# Mutating a minibinder against a Nocardia PemK/MazF toxin

The target is a PemK/MazF family toxin from a type II toxin-antitoxin system in Nocardia.

Target sequence: MTSAHPDAARPRQGEVWAFAPSIAGRAAPSSLGPDLVLVVSNSRDNAMLPHIAVLPVANAPATDLTVLLEVGDPRPGMTVDVTRGRTIPKRWLVSCEGSVTRKKMREVFAAEVQYRCPEPE

Starting binder: ESPIEIVKKKGGKVDLSDLTDKQFFELIEYAFKSKLESPYVDYDKERGEYFLRAYFIYDGEKYYVNIYLPEEYVEDARDYIMFRMREVARNQ

Here is the predicted structure of the unmutated complex.
């Protein structure tokens, strides 16, 4: 069994994907986790490796630690949580919702860098 | 039927086919919520089969289960365990 979307083998940085965790051929109930992720790993590495780096996309209030998706992005009004980065296998990707704008992707990376910057002395 | 009652009836050793999808995920998630030893996959030399082992607390008592898996699902199980373990740690 496969979602068989050809692009799931080659997800691009900046794409928002619906994903479905599975174990032993059994899809986890949707209530167990977020349905959507933003791909943040490099597109070239994504094509070659079985796992990708993602950030969750959720219906949650915008904060200093999230990035609001806007008109022009997939799922406007949802937020990207830069504090919850994780690695998932590509085989969990179900469908592509589109790509965020280049401006939005720069906002996400800036927020990640700020999250990881050294504390002031 | 509660997956914990199935585990009890089977003496802590169940085949994947003994569980519906819902029962399987209820059991696995119950294990993660108990915050005991991390679930893991290992090989049972006596049966010649791989299993997922999980520990959980139910009604004040500690239990474990071996869920026997076809070999082709071992990597799926390990990916899922890693994913869920990192989520649990982040929600501390």
């Amino acid at each position: 069994m496969t979602s068989a979307h050809p692009d799931a083998a080659r997800p691009r940085q900046g794409e928002v994907w619906a994903f479905a965790p599975s174990i032993a051929g059994r899809a986890a109930p949707s209530s167990l986790g977020p349905d959507l992720v933003l791909v943040v790993s490099n597109s070239r590495d994504n094509a070659m490796l079985p796992h990708i780096a993602v950030l969750p996309v959720a219906n949650a209030p915008a904060t200093d630690l999230t990035v609001l998706l806007e008109v022009g992005d997939p799922r406007p009004g949802m937020t990207v949580d830069v504090t919850r980065g994780r690695t998932i296998p590509k085989r969990w990707l179900v469908s592509c919702e589109g790509s965020v704008t280049r401006k939005k992707m720069r906002e996400v990376f800036a927020a990640e860098v700020q999250y990881r910057c050294p504390e002031p002395e | 039927e509660s997956p914990i009652e199935i585990v009890k009836k089977k003496g802590g050793k169940v085949d994947l086919s003994d569980l519906t999808d819902k029962q399987f995920f209820e059991l696995i998630e119950y294990a993660f919520k108990s915050k005991l030893e991390s679930p893991y996959v290992d090989y049972d030399k006596e049966r010649g089969e791989y299993f997922l082992r999980a520990y959980f607390i139910y009604d004040g008592e500690k239990y474990y289960v071996n869920i026997y898996l076809p070999e082709e699902y071992v990597e799926d199980a390990r990916d899922y365990i890693m994913f869920r373990m990192r989520e649990v740690a982040r929600n501390q």

All structures and binding effects described here are computed predictions, and none is an experimental finding.

## Candidate 1: T20S

Carrying T20S, the modelled complex appears about as stable as that of the parent, the best design so far, which for now remains the starting binder. Binder loop residue Thr20 hydrogen-bonds to target Arg26 through its backbone, and serine does the same. Threonine's extra methyl group seems to matter little.

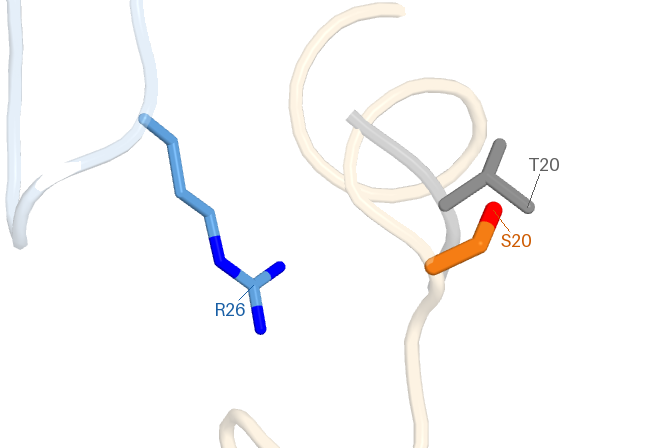
T20S beside target Arg26, with the old side chain in gray, the new one in orange and the target in blue. Only one of the repeated predictions is pictured each time, with dashes for its possible hydrogen bonds; the text goes by what most predictions agree on, which may be fewer bonds.

## Candidate 2: D79E

If the binder is given D79E, it is predicted to bind worse. Asp79, on binder helix 3, hydrogen-bonds to target His51, rests against target Pro89 and forms a salt bridge with target Arg91. Glutamate keeps the charge but is one carbon longer, which may spoil that fit, though its placement is too uncertain to tell.

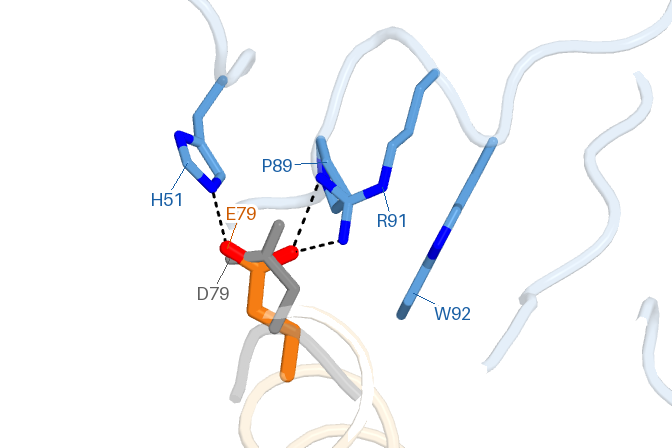
D79E with target His51, Pro89, Arg91 and Trp92.

## Candidate 3: F25E

Where F25E is made, predicted affinity climbs, and this candidate becomes the parent. Phe25, on binder helix 2, lies across a target loop, touching Ile23 and the stretch from Arg26 to Pro29. Glutamate touches only Pro29.

Binder Ile28 and Glu29 now reach that proline too, and binder Asp76 gains a hydrogen bond to the backbone of target Ala24. In exchange, binder Thr20 loses its bond to target Arg26, and binder Ala77 eases away from target Ile23. Removing the ring may let the loop settle better against the binder as a whole.

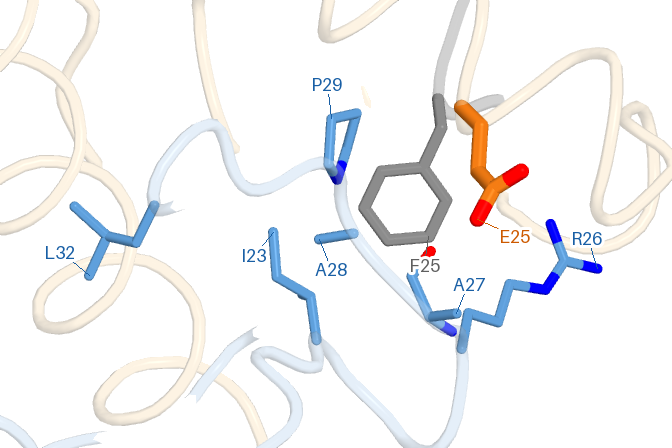
F25E along the target loop that includes Ile23, Arg26 and Pro29.

## Candidate 4: L16M, E25I, E29S and A77Y

The predicted affinity conferred by L16M, E25I, E29S and A77Y trails far behind the parent's. In the parent, the binder's Leu16 backbone bonds to target Arg26, its Glu25 and Glu29 touch target Pro29, and its Ala77 grazes target Ile23. The candidate has no reliable bound structure. Tyrosine could crowd the target loop, but no single mutation can be blamed.

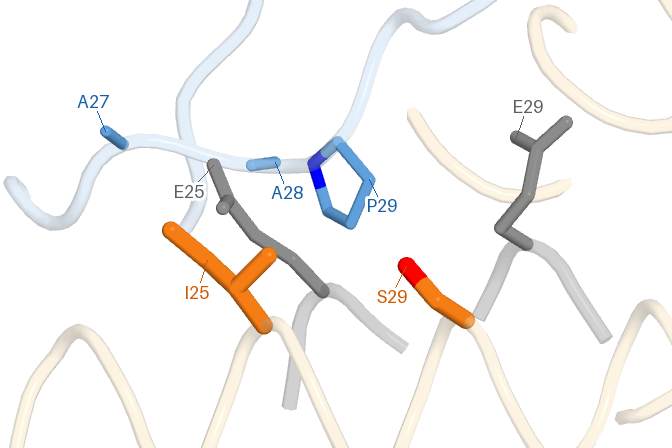
E25I and E29S near target Ala27, Ala28 and Pro29.

## Candidate 5: L19Q

With L19Q, the modelled complex appears far less stable than the parent's. Binder Leu19 uses its backbone to hydrogen-bond to target Arg26. Glutamine could in principle do so too, yet no dependable binding arrangement emerges. Perhaps the hydrophobic leucine side chain holds this binder loop in shape.

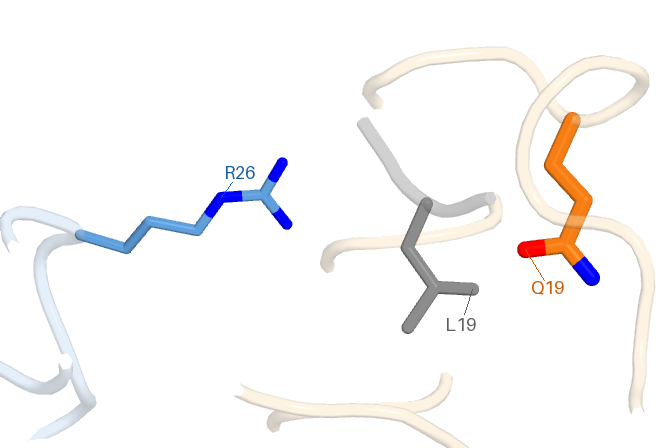
L19Q overlaid on the parent's pose, with target Arg26.

## Candidate 6: R84K

Given R84K, the binder is expected to bind far worse. Its Arg84, on helix 3, only brushes target Pro29, and the lysine version cannot be placed with any certainty. Such a light contact does not explain so large a loss from a swap that preserves charge.

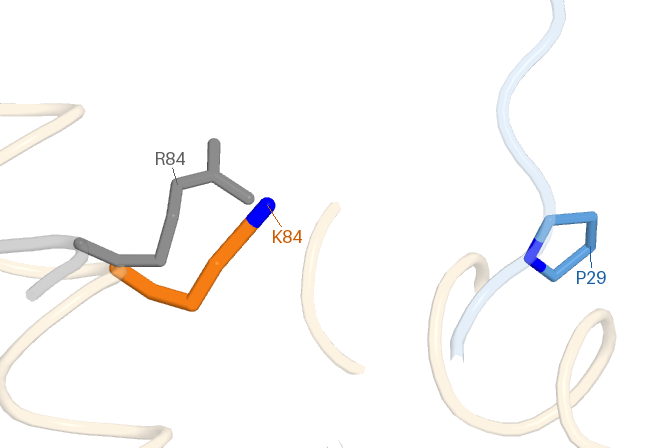
The binder's R84K next to target Pro29.

## Candidate 7: T20A

Where T20A is made, computed affinity drops steeply. Binder Thr20 hardly reaches target Arg26 in this parent, and the alanine candidate's binding mode is unresolved. Serine was tolerated in the starting binder, so a hydroxyl group here may support the binder's loop, although the target contacts offer no explanation.

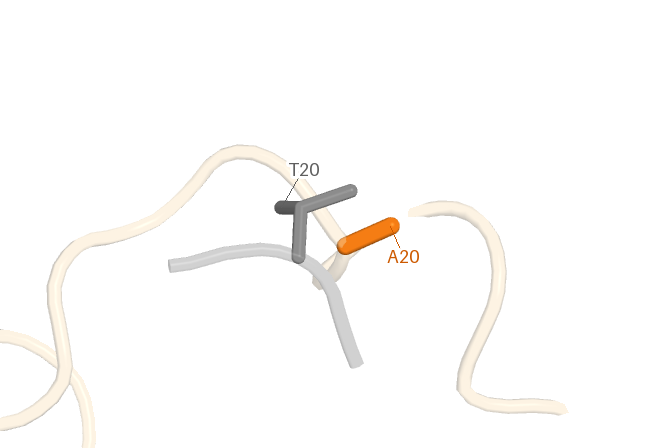
T20A overlaid on the parent's pose, with no target residue near enough to draw.

## Candidate 8: R90K

The predicted affinity with R90K falls short of the parent's. Arg90, near the end of binder helix 3, hydrogen-bonds to the backbone of target Thr83 and leans on target Arg84, despite the positive charges there and on target Arg86. Lysine keeps the packing but loses the hydrogen bond, possibly because it lacks arginine's reach. A new contact between the binder's Arg86 and the target's Arg86 apparently does not compensate.

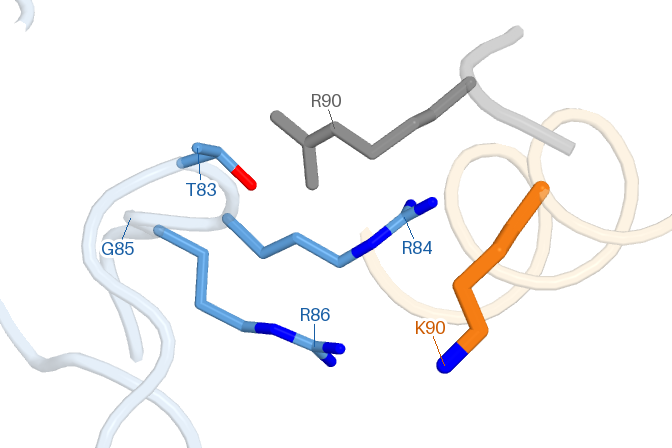
R90K with target Thr83, Arg84, Gly85 and Arg86.

## Candidate 9: L16E

Carrying L16E, the modelled complex appears less stable than the parent's. Binder residue 16 keeps its backbone hydrogen bond to target Arg26 and adds a salt bridge to it, while binder Thr20 regains its own bond to that arginine. Elsewhere, binder Phe83 loses touch with target Ile88. The lost packing, or the cost of replacing a hydrophobic loop residue with a charged one, may outweigh the gains.

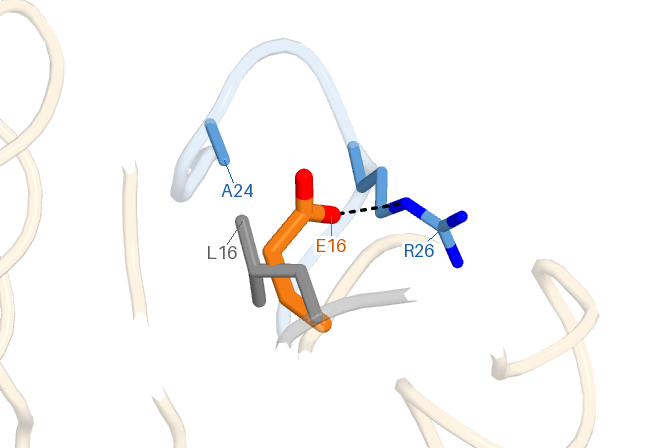
L16E beside target Ala24 and Arg26.

## Candidate 10: T20V, E25D, D79L and Y80L

If the binder receives T20V, E25D, D79L and Y80L, it is predicted to bind far worse. Leucine cannot reproduce binder Asp79's polar links to target His51 and Arg91. It also lacks the ring and hydroxyl of binder Tyr80, which nestles among target Pro21, Ile23, Ala28, Pro29 and Trp92 and bonds to the Pro29 backbone. These are plausible costs, but the new structure is uncertain, and the other two mutations may contribute.

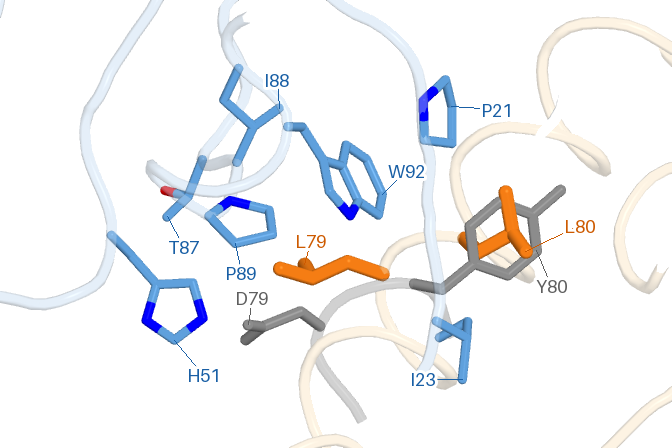
Y80L and D79L among target residues including Pro21, Ile23, His51 and Trp92.

## Candidate 11: F83Y

Where F83Y is made, predicted affinity rises, and the mutation joins F25E in a new parent. Phe83, on binder helix 3, sits in a pocket lined by target Phe19, Pro21, Ser30, Leu32, Arg86, Ile88 and Trp92. Tyrosine keeps all that packing and adds hydrogen bonds to target Ser30 and Ser31, including the Ser31 backbone. Its own backbone also bonds to target Arg86.

The pocket is largely hydrophobic with a polar edge, and tyrosine probably gains by satisfying both parts.

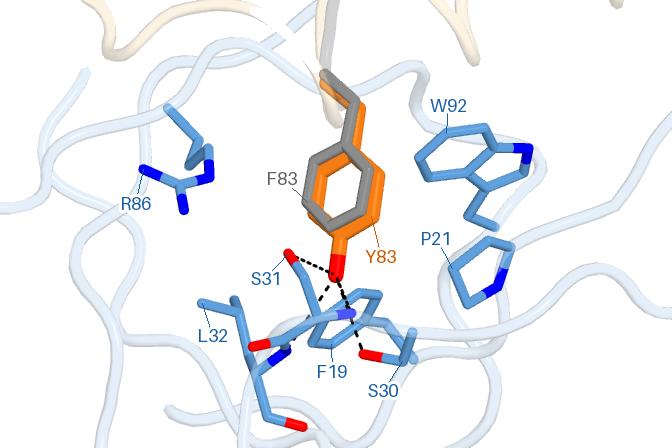
F83Y among target residues including Phe19, Ser30, Ser31 and Trp92.

## Candidate 12: D76Y, Y80A, Y83Q and R90Y

The computed affinity conferred by D76Y, Y80A, Y83Q and R90Y lies far below the parent's. Binder Arg90 has no lasting contact to lose in this parent, but the other mutations remove binder Asp76's salt bridge to target Arg91 and the aromatic rings that meet target Pro21 and Trp92. Losing the rings is a likely cause, though it is not isolated and no trustworthy complex is available to inspect.

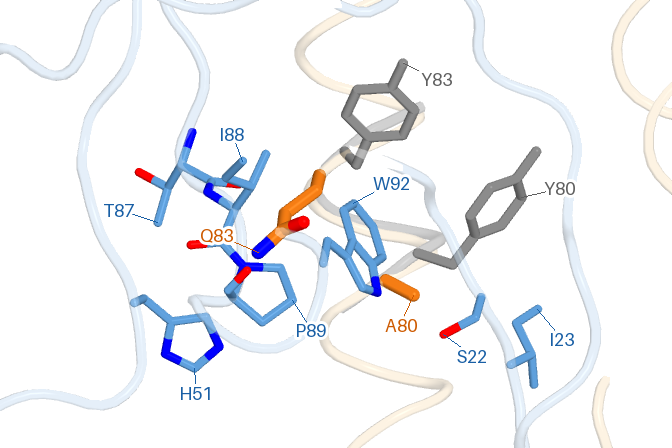
Y83Q and Y80A overlaid on the parent's pose, near target Ile23, Ile88 and Trp92.

## Candidate 13: L19E, D21L, E25D and A89Q

With L19E, D21L, E25D and A89Q, the modelled complex appears much less stable than the parent's. The binder gives up Asp21, which forms a salt bridge with target Arg26, and again loses its hydrophobic Leu19. Its Glu25, beside target Pro29, is shortened, while its Ala89 has no consistent contact. The new interface is poorly defined, so a weakened hold on target Arg26 is only one possible cause.

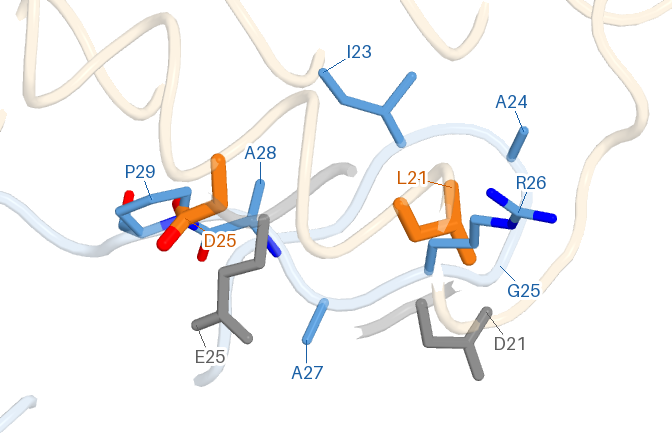
D21L and E25D overlaid on the parent's pose, along target Ile23 through Pro29.

## Candidate 14: F24L

If the binder is given F24L, it is expected to bind much worse. Phe24, on binder helix 2, contacts target Ile23 and Arg26, whereas leucine reaches only Ile23. Target Pro29 also loses its packing with binder Ile28 and Glu29 and its hydrogen bond with binder Tyr80. Binder Thr20 and Asp79 pick up contacts, but the ring seems important for seating the whole target loop.

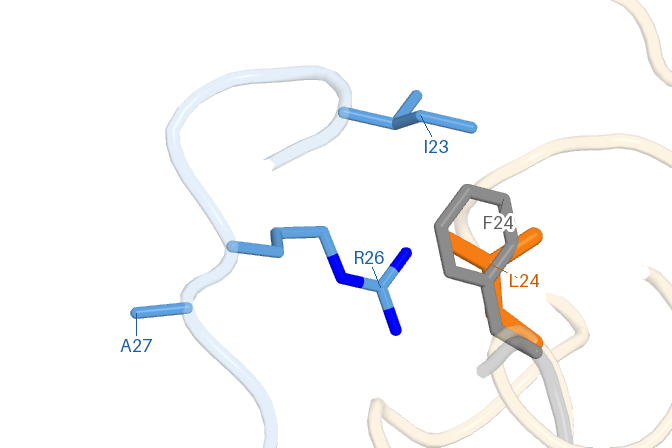
F24L with target Ile23, Arg26 and Ala27.

## Candidate 15: I28L

Where I28L is made, predicted affinity falls sharply. Ile28, on binder helix 2, presses against target Pro29, and where leucine would sit is unclear. The two side chains have the same size and differ in branching, which suggests that shape matters here, either against the proline or within the binder.

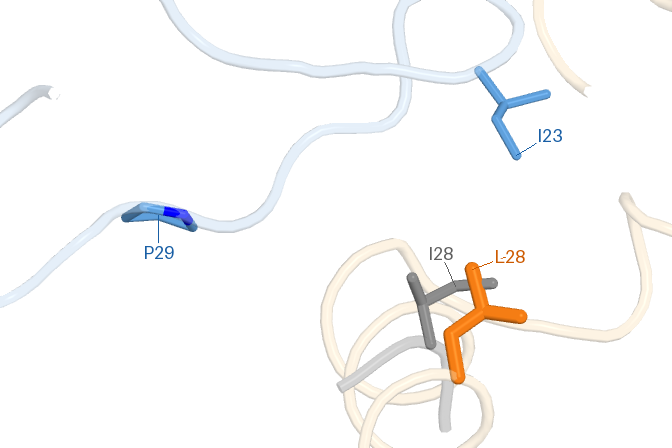
I28L near target Ile23 and Pro29.

## Candidate 16: E25F

The predicted affinity conferred by E25F trails the parent's by a wide margin. Restoring the binder's original phenylalanine brings back its broad contact with the target loop. However, binder Ile28 and Glu29 let go of target Pro29, with Glu29 moving to target Leu32, and binder Tyr80 loses target Ala28. As candidate 3 suggested, this ring may make its contacts at its neighbors' expense.

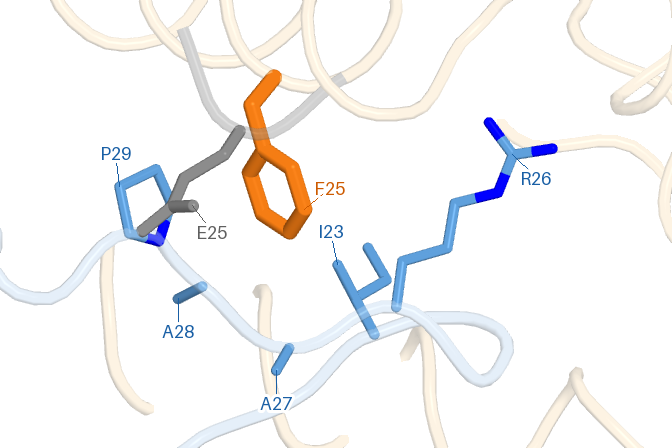
E25F with target Ile23 and Arg26 through Pro29.

## Candidate 17: T20S, E25K, D76Q and R90N

Carrying T20S, E25K, D76Q and R90N, the modelled complex appears more stable than the parent's, and all four mutations are kept. Binder Lys25 touches target Ala27 and Ala28 as well as Pro29, perhaps because a flexible chain can follow the loop without displacing it. Binder Gln76 gives up the salt bridge to target Arg91 and the contact with target Ile23, but still lies against Arg91 and bonds to the target's Ala24 backbone. Binder Ser20 and Asn90 only skim the target. The gain cannot be assigned to any one mutation.

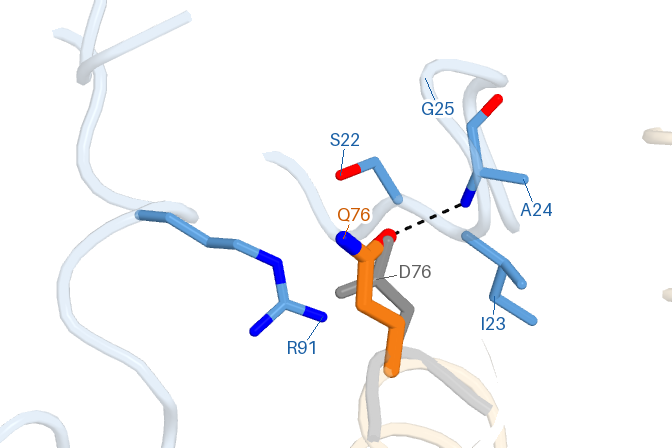
D76Q with target Ser22 through Gly25 and Arg91.

## What this target wants from a binder

Candidate 17 is the best design overall, with predicted binding far better than the starting binder's. It differs from the start by T20S, F25K, D76Q, F83Y and R90N.

Final binder: ESPIEIVKKKGGKVDLSDLSDKQFKELIEYAFKSKLESPYVDYDKERGEYFLRAYFIYDGEKYYVNIYLPEEYVEQARDYIMYRMREVANNQ

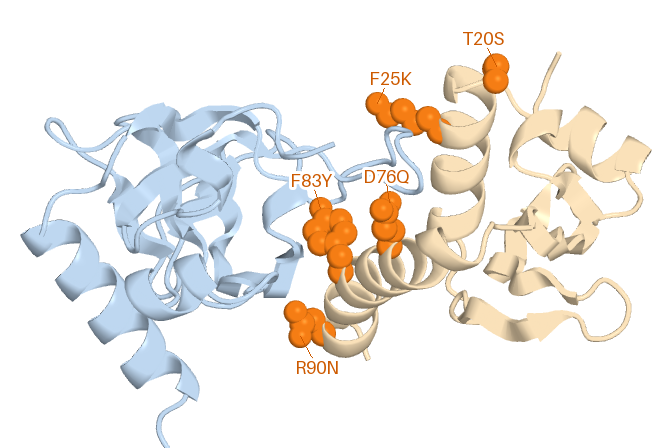
The final complex, with the target in pale blue, the binder in pale orange and side chains that differ from the start as orange spheres.

On binder helix 3, the predictions favor tyrosines at 80 and 83, which combine packing around target Pro21 and Trp92 with hydrogen bonds to the target's Pro29 to Ser31 stretch. The evidence is most direct at 83. They also favor a short acid at 79, facing target His51 and Arg91, while 76 and 90 can be neutral and polar, at least in the final combination.

On binder helix 2, they favor phenylalanine at 24, isoleucine at 28 and a long, flexible polar side chain of either charge at 25, all against the target's Ile23 to Pro29 loop. Target Arg26 is held by binder Asp21 and the backbone of the preceding loop, which fares best with leucines at 16 and 19 and threonine or serine at 20.

The predictions argue against phenylalanine at binder position 25 and polar replacements for those leucines, even when they add contacts. They also warn against assuming that a similar side chain will do, since D79E, R84K, R90K, F24L and I28L each weaken computed binding.